# Reshaping a minibinder for a bacterial Aha1-like protein

The target is a bacterial protein, or possibly one domain of it, annotated as an Activator of Hsp90 ATPase homologue 1/2-like C-terminal domain-containing protein.

Target sequence: MKKTLHFTTSIDAPRERVWSVMLGPGTYDQWTAPFCEGSRFEGGWNPGDRIRFLTPTGEGMVAEIAESRPGEFVSIRHLGEIKDGVEDTTSENVRAWAPAYENYTFTAAGGETRVQVDVDTLPHYEQFMQDTFPKALARLKELCEARGA

The starting binder, 93 residues long: MGAAYLFIRIADDTVEDGEEHIRKKRGKPLSDKEREALQFAVSGAVIAGWEEFQAHYLEDPKLKQRQFKEKRRVRAIELADEVVEELAALGLN

Modelled complex:
């Protein structure tokens, strides 16, 4: 049965910077590296946009953006897998977990941004998420708080 | 964000390899209990090898991906045999 995990971090930066670093093509791969080095995306971040999350070899996940309010909230509705360039949203393996939501909420708090992650998972994937999300969020925090050289 | 789900793809493929192995070996699919135990065992094994997997993606993705798939299949066979034996020994199958 699907369950939702919750993660939070506080970042000493305004919401607009946190949003830009999180979704930026030059910084996305840096903070997401704990999940998968070289990860990237193809697609858009507007409501209803199709988006693919990819390994360096083009394997990955297909999703749609369920909601997107820049600097405030983004909801990713994961739909299926990409294998050998082919999207699979209908097989029994995919239907065992899809659709699954990965939601990010950004709240301004005293000059900082609180980022709350609510991510659907299955029980046997929970340990990976618990091990890895804090590392990725720590990277995001470091990138957001870094000063330009 | 998004990348967190890439783990699911690898884990599902590994469970499928283990399921196929057991079906061929004994002529019957995994029970629900056996499949659930395999899913947990696979997730633990993939987590343990995750750093090595990531290092391979960046240098020669086609060659390293083939090597990773073979390691995954070998590991899937080992885990599936272990899970089936363990549950049978405990009467939980």
């Amino acid at each position: 049965m699907k369950k939702t995990l919750h993660f939070t971090t506080s970042i000493d930066a305004p919401r607009e910077r946190v949003w830009s670093v999180m979704l930026g093509p030059g910084t996305y791969d840096q903070w997401t590296a704990p999940f998968c080095e070289g990860s990237r995306f193809e697609g858009g971040w507007n409501p209803g946009d199709r988006i693919r999350f990819l390994t360096p070899t083009g394997e990955g996940m297909v999703a749609e953006i369920a909601e997107s309010r820049p600097g405030e909230f983004v909801s990713i509705r994961h739909l299926g897998e990409i294998k050998d360039g082919v999207e699979d949203t209908t097989s029994e393996n995919v239907r065992a977990w899809a659709p699954a939501y990965e939601n990010y909420t950004f709240t301004a708090a005293g000059g900082e941004t609180r980022v709350q992650v609510d991510v659907d998972t299955l029980p046997h994937y929970e340990q990976f998420m618990q091990d890895t999300f804090p590392k990725a969020l720590a990277r995001l925090k470091e990138l957001c708080e870094a000063r330009g050289a | 964000m998004g990348a967190a789900y890439l783990f699911i793809r690898i884990a599902d493929d590994t469970v499928e390899d283990g399921e196929e192995h057991i079906r061929k070996k004994r002529g019957k699919p995994l029970s629900d209990k056996e499949r659930e135990a395999l899913q947990f065992a696979v997730s633990g094994a993939v987590i343990a090898g995750w750093e090595e997997f990531q290092a391979h993606y960046l240098e020669d993705p086609k060659l390293k991906q083939r090597q990773f798939k073979e390691k995954r299949r070998v590991r899937a066979i080992e885990l599936a045999d272990e899970v089936v034996e363990e549950l049978a020994a405990l009467g939980l199958n």

The site is a largely hydrophobic pocket, lined by target residues such as Trp31, Phe35, Met61 and Tyr104. Around it lie the target's Pro123 to Phe128 stretch, the loops carrying Glu37 and Pro56, and a charged patch of Glu59, Glu81 and Lys83. The binder places its N-terminus and first helix in the pocket, with its second helix along the rim.

Nothing here is measured: the structures and their effects on binding are a prediction model's presumably sensible estimates. Each mutant is built on the best design so far and compared with it, and its swaps are carried forward only if it does better.

## 1. G2I and F7M

With G2I and F7M, predicted binding is reduced. Binder Gly2, just ahead of the first helix, makes a backbone hydrogen bond to target Glu102. Isoleucine instead rests against target Phe53, Leu54, Gly60 and Met61, the binder shifts, and its Met1 loses target Met22, Leu23 and the bond to Tyr28. Binder Met7 still meets target Tyr125 and Phe128. Bulk at position 2 may displace the N-terminus, though either swap could cause the decline.

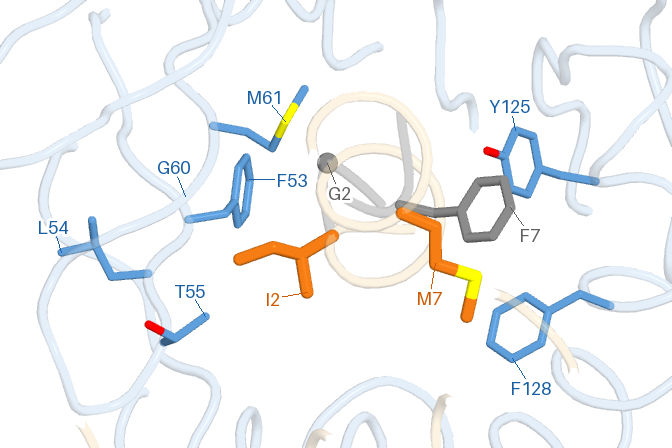
G2I and F7M near target Phe53, Met61, Tyr125 and Phe128, with the old binder laid onto the new pose, old side chains gray, new ones orange and target residues blue. Here and below, any dashes link polar atoms that lie close in one sampled model; a bond that most other predictions lack is treated as absent in the text.

## 2. R35E and F40M

The modelled interface deteriorates when R35E and F40M enter the second helix. Binder Phe40 lies against target Pro123 and His124, whereas methionine finds no lasting partner. Binder Arg35 only grazes target Asn93, and glutamate makes no stable contact. Hydrogen bonds from binder Arg9, Asp12 and Ser43 also disappear. Aromatic rings pack well on proline and histidine, so the missing ring is a plausible cause.

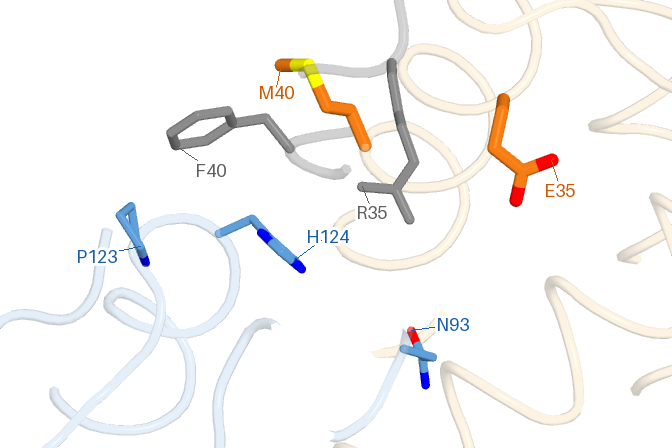
F40M and R35E, shown with target Asn93, Pro123 and His124.

## 3. F40S

F40S alone reduces predicted binding. The small serine hardly reaches target His124 and leaves Pro123 uncovered, while binder Ser43 loses its hydrogen bond to the His124 backbone. This mutant isolates position 40 and suggests that the phenyl ring both packs on the rim and steadies a neighboring polar contact.

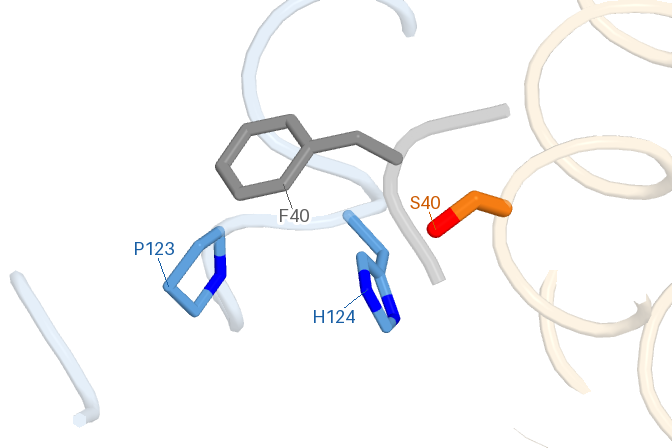
F40S beside target Pro123 and His124.

## 4. G2V and Q39V

Pairing G2V with Q39V leaves predicted binding essentially unchanged. Binder Val2 trades the backbone bond to target Glu102 for contact with Phe53, and binder Val39 touches target His124 as glutamine does. The pose again moves and binder Met1 loses pocket contacts, while binder Tyr5 picks up target Glu59, Gly60 and Glu81. Both branched replacements for Gly2 thus accompany a shift, which need not carry a net cost.

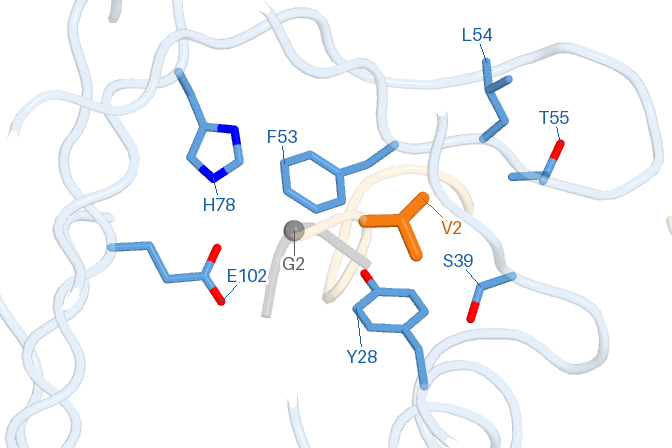
G2V among target residues including Tyr28, Phe53 and Glu102.

## 5. R9K and D12P

Under R9K and D12P, the modelled interface deteriorates sharply. In the starting design, binder Arg9 forms a salt bridge with target Glu59, and binder Asp12 hydrogen-bonds to target Tyr125. The mutant cannot be placed reliably, so there are no new contacts to read. Lysine preserves the charge, but proline lacks the backbone NH that a helix needs, making damage to the first helix the likelier explanation.

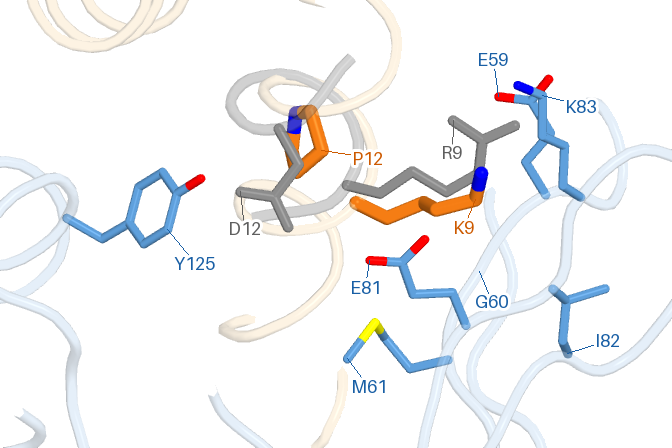
R9K and D12P, with target Glu59, Glu81, Lys83 and Tyr125.

## 6. I47T and E52D

I47T and E52D make little difference to predicted binding. On the second helix, binder Ile47 touches target Gln127 and Phe128, and threonine retains only Phe128. Neither acid at binder position 52 engages the target. New contacts elsewhere, including a hydrogen bond from binder Tyr57 to target Thr57, may offset the lost packing.

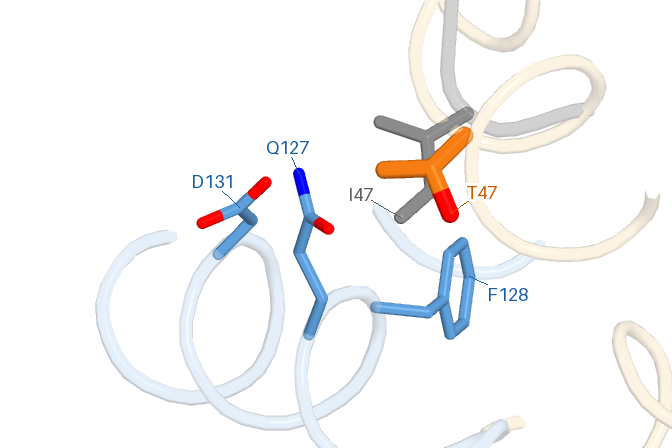
I47T next to target Gln127, Phe128 and Asp131.

## 7. Q54M

Predicted binding holds steady with Q54M. Binder Gln54, late in the second helix, sits against target Cys36 and Glu37 and hydrogen-bonds to the Glu37 backbone. Methionine turns to target Pro56, which binder Leu58 now also reaches. This edge of the site seems to accept hydrophobic packing in exchange for a polar contact.

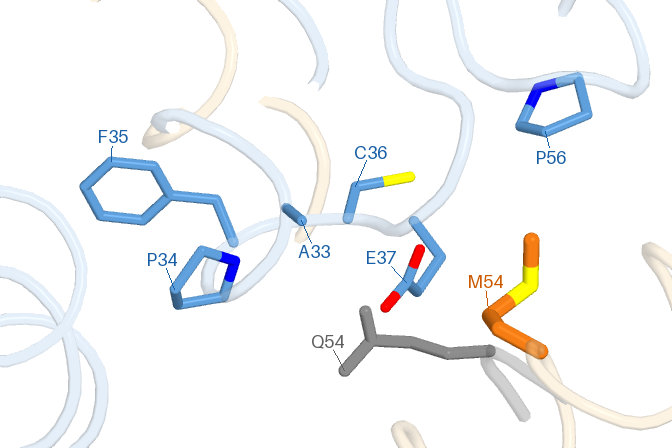
Q54M with target Cys36, Glu37 and Pro56.

## 8. A3M and F7V

A3M with F7V greatly reduces predicted binding. Binder Ala3 fits against target Thr32 and Phe35, and binder Phe7 against target Tyr125 and Phe128, but the mutant yields no trustworthy pose. Methionine may crowd a tight space, while valine removes aromatic surface and is less comfortable in a helix. Their shares of the loss cannot be separated.

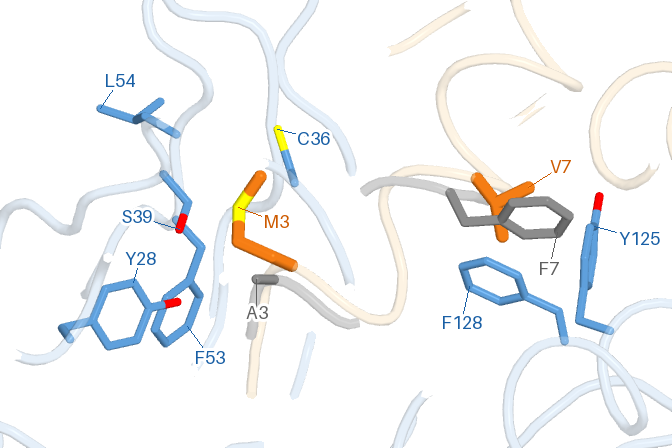
A3M and F7V amid target Tyr28, Cys36, Phe53, Tyr125 and Phe128.

## 9. W50N

After W50N, predicted binding is about the same. Binder Trp50, on the second helix, covers target Phe35 and Phe128 and hydrogen-bonds to the Phe35 backbone. Asparagine keeps none of this, although binder Tyr5 gains contact with target Trp97. The contacts do not readily explain the tolerance, a reminder that a large interface residue can be dispensable.

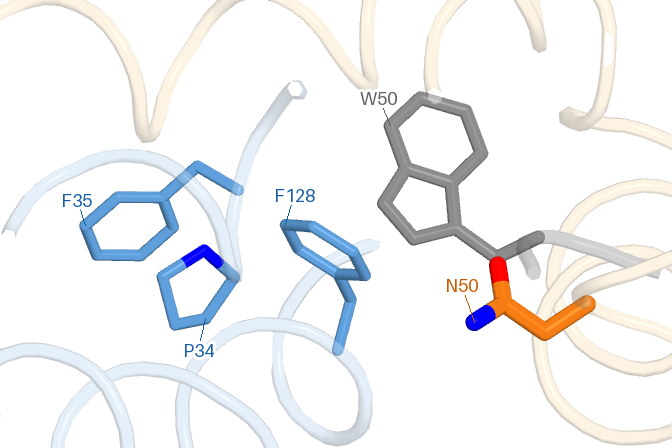
W50N alongside target Pro34, Phe35 and Phe128.

## 10. R9H and S43H

The mutant carrying R9H and S43H shows reduced predicted binding. Binder His9 gives up arginine's salt bridge to target Glu59 but hydrogen-bonds to Glu81. Binder His43 keeps serine's bond to the target His124 backbone and adds packing on Tyr125. Meanwhile, binder Gln39 and Phe40 lose their hold on the rim. The larger residue at 43 may push them away, which would fit the cost of removing Phe40.

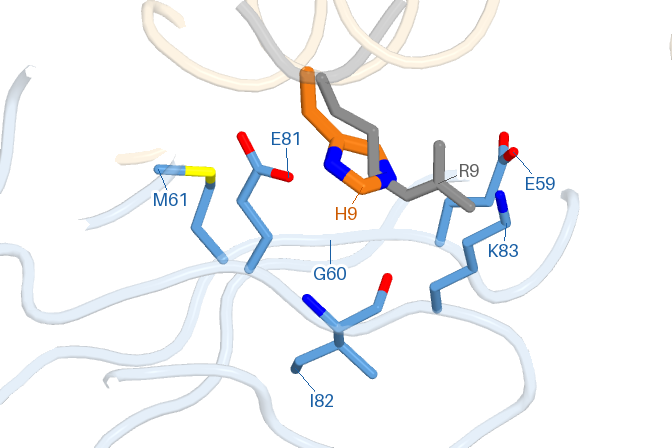
R9H near target Glu59, Glu81, Ile82 and Lys83.

## 11. Y5H and F40H

Y5H and F40H together make the modelled interface deteriorate. Binder Tyr5 reaches across the pocket to target Met61, His78, Ala100, Glu102, Val119 and Met129. Histidine retains its bond to the target Asp120 backbone and adds one to His78, but misses Ala100 and Val119. Binder His40 keeps target His124 and loses Pro123. The new hydrogen bond apparently cannot repay the packing lost by these smaller, more polar rings.

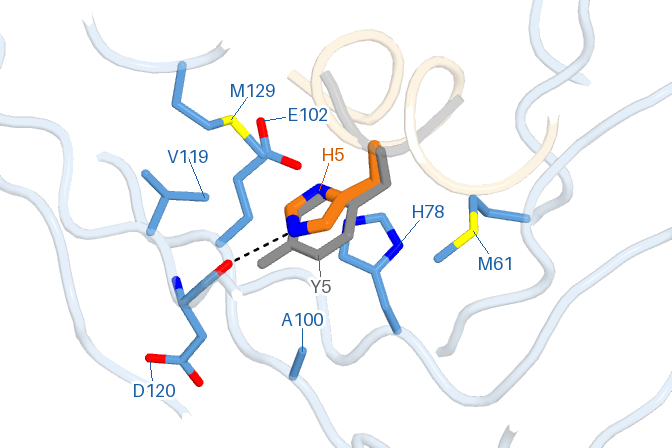
Y5H surrounded by target Met61, His78, Ala100, Val119 and Asp120.

## 12. T14S and V15I

With T14S and V15I, the modelled interface improves, and this becomes the best design so far. Both swaps lie in the first helix, where position 14 stays clear of the target before and after. Binder Ile15 just brushes target His124 and Tyr125, which valine does not reliably reach, and binder Ser43 gains packing on His124. The longer side chain may help seat the helices on the rim, though neither swap is tested alone.

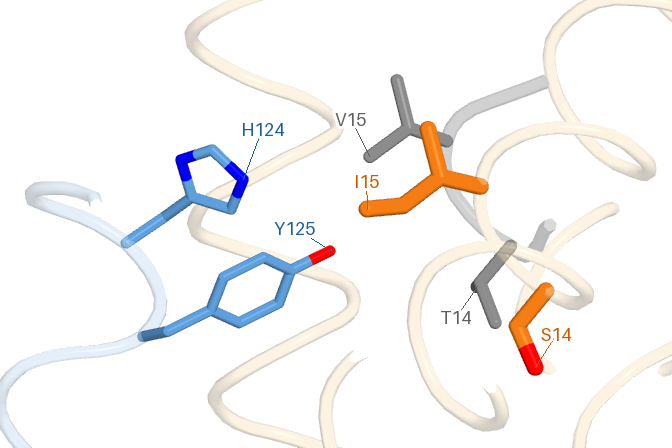
V15I and T14S, with target His124 and Tyr125.

## 13. M1I and A11L

Adding M1I and A11L to the design with Ser14 and Ile15 leaves predicted binding much as it is. Binder Ile1 occupies methionine's hydrophobic recess, among target Met22, Leu23, Trp31 and Trp45, adding packing on Tyr28 and Ile76 but dropping the backbone bond to Glu102. Binder Leu11 meets target Tyr125, as alanine does. Elsewhere, gains and losses appear to balance. Both positions seem able to take another hydrophobic residue.

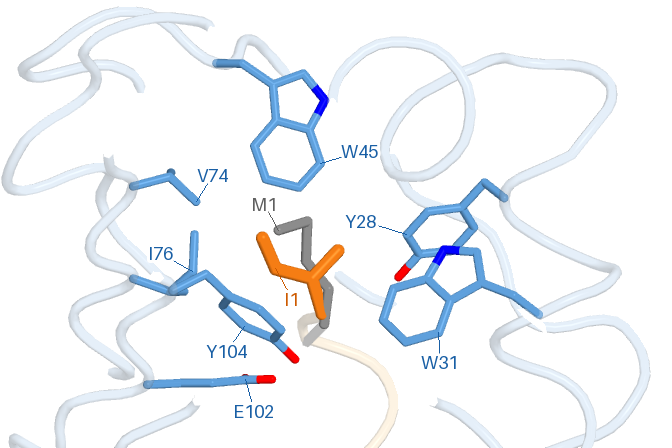
M1I among target Tyr28, Trp31, Trp45, Ile76 and Tyr104.

## 14. W50F and L58R

No appreciable change in predicted binding follows W50F and L58R. Binder Phe50 still packs against target Phe35 and Phe128 and adds Cys36, but it cannot donate tryptophan's hydrogen bond. In the following loop, binder Arg58 turns leucine's glancing contact with target Glu37 into a salt bridge. Such bridges often yield little at an interface's edge, where water competes for the charges.

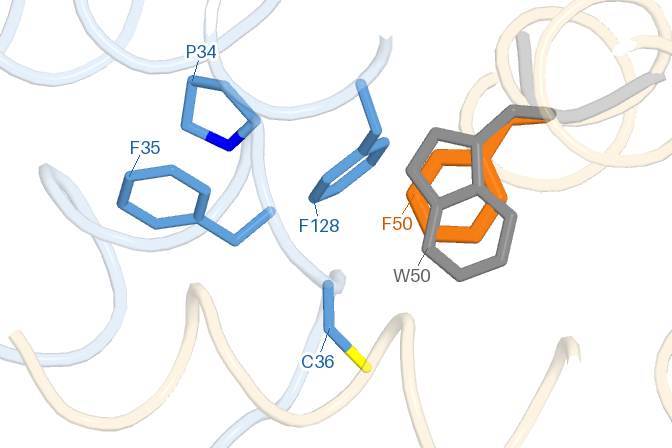
W50F beside target Pro34, Phe35, Cys36 and Phe128.

## 15. L6H and P61I

Predicted binding is reduced by L6H and P61I. Binder Leu6 nestles among target Cys36, Phe53, Leu54, Thr55 and Gly60, and histidine keeps all but Gly60. Binder Ile61 reaches target Glu37 and Pro56 from a loop where proline has no regular partner. The cost of burying a polar ring in a mostly nonpolar spot may outweigh that gain, although removing proline could also loosen the loop.

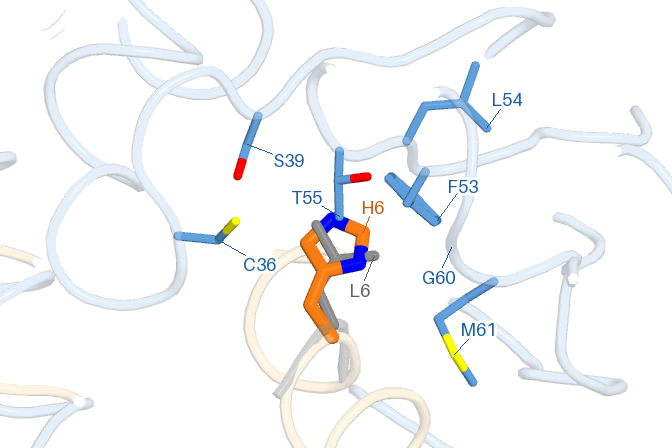
L6H with target Cys36, Phe53, Leu54, Thr55 and Gly60.

## 16. Q39V

The modelled interface deteriorates with Q39V alone. Valine, like glutamine, touches target His124, but other second-helix contacts slip. Binder Phe40 leaves target Pro123, binder Ser43 loses its bond to the target His124 backbone, and binder Ile47 leaves target Gln127. A β-branched residue may alter how this helix sits. The same swap shows no net cost alongside G2V, so its effect probably depends on the pose and the surrounding sequence.

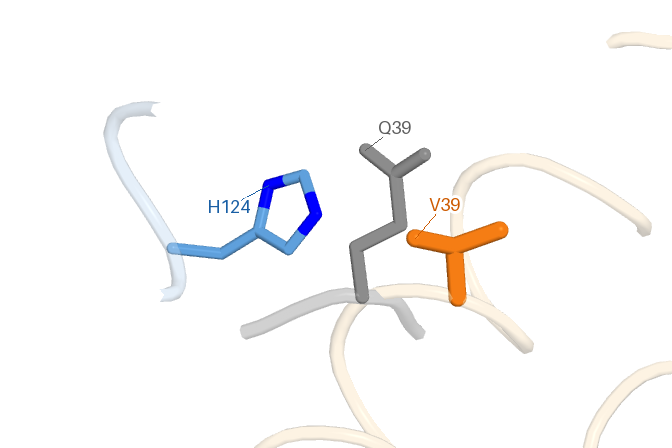
Q39V next to target His124.

## 17. R9V and E16R

R9V and E16R greatly improve predicted binding, and both are carried forward. Before the swaps, binder Arg9 pairs with target Glu81 but sits near the like-charged Lys83, while binder Glu16 pairs with Lys83 but sits near Glu81. Now binder Val9 packs against target Met61 and Glu81. Binder Arg16 takes over the Glu81 salt bridge and reaches target Asn93, though it too is close to Lys83.

Further contacts form along the first helix, including binder Tyr5 with target Glu102 and binder Ile10 with target Glu59. A reasonable inference is that nonpolar packing near the pocket, with the positive charge moved outward, eases a crowded cluster of charges. The credit belongs to the pair.

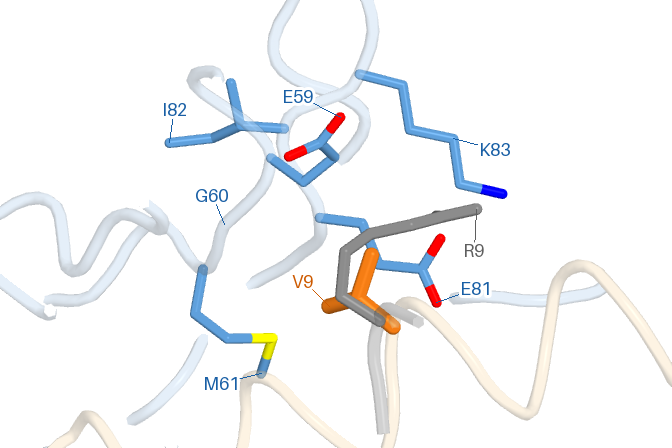
R9V near target Glu59, Met61, Glu81 and Lys83.

## 18. I77F

I77F improves the modelled interface and is kept. Binder position 77, in the third helix, makes no lasting target contact as either isoleucine or phenylalanine. Binder Gln65 gains a hydrogen bond to target Thr57, while binder Ile10 and Asp12 lose their links to target Glu59 and Tyr125, respectively. These changes do not clearly explain the gain, and better packing within the binder is only a possibility.

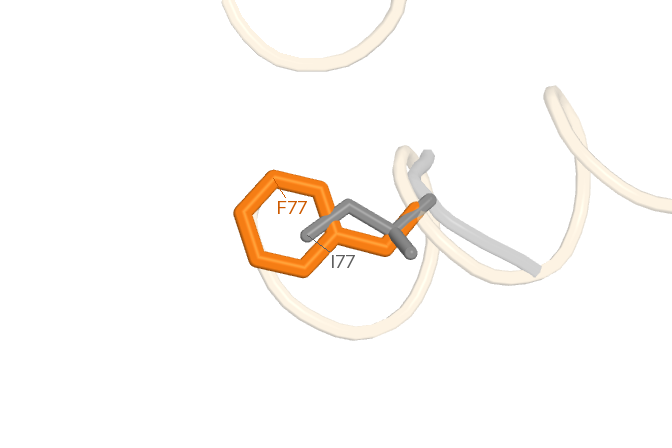
I77F, with no target residue close enough to be drawn.

## The resulting design

The best design overall is mutant 18, which carries R9V, T14S, V15I, E16R and I77F. Its predicted binding is far better than that of the starting design, and its interface is modelled with confidence.

Final sequence: MGAAYLFIVIADDSIRDGEEHIRKKRGKPLSDKEREALQFAVSGAVIAGWEEFQAHYLEDPKLKQRQFKEKRRVRAFELADEVVEELAALGLN

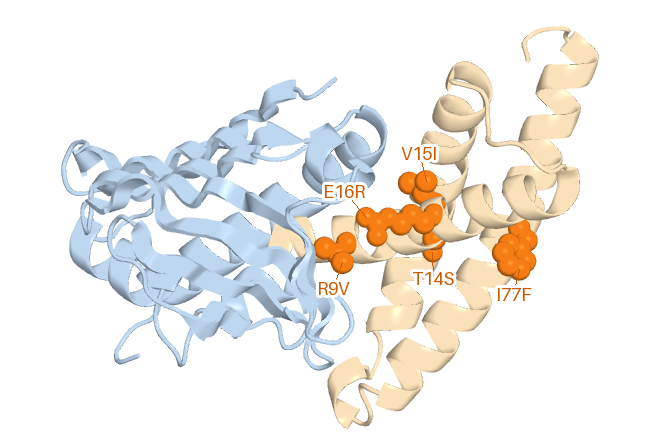
The whole final complex, with the target pale blue, the binder pale orange and side chains that differ from the start as orange spheres.

## What this target wants from a binder

The predictions favor a hydrophobic N-terminus and an intact first helix in the pocket. In the binder, that means methionine or isoleucine at position 1, glycine at 2 to preserve the pose, a small Ala3, aromatic Tyr5 and Phe7, and nonpolar Leu6. These preferences come from paired swaps, so each is tentative.

Along the target's Pro123 to Tyr125 rim, the models favor binder Phe40 and Gln39, each supported by a single swap, together with a small hydrogen-bonding Ser43 and the Ser14 and Ile15 pair. Near the target's charged patch, they favor binder Val9 combined with Arg16, although the salt bridge to target Glu81 does not persist in the final model. Binder Phe77 helps from outside the interface, while positions 47, 50 and 54 tolerate the replacements tried.

The predictions argue against proline in the binder's first helix, a bulky residue at 3 combined with a small one at 7, histidine in place of its pocket-filling side chains, and changes that loosen Phe40 from the target's rim.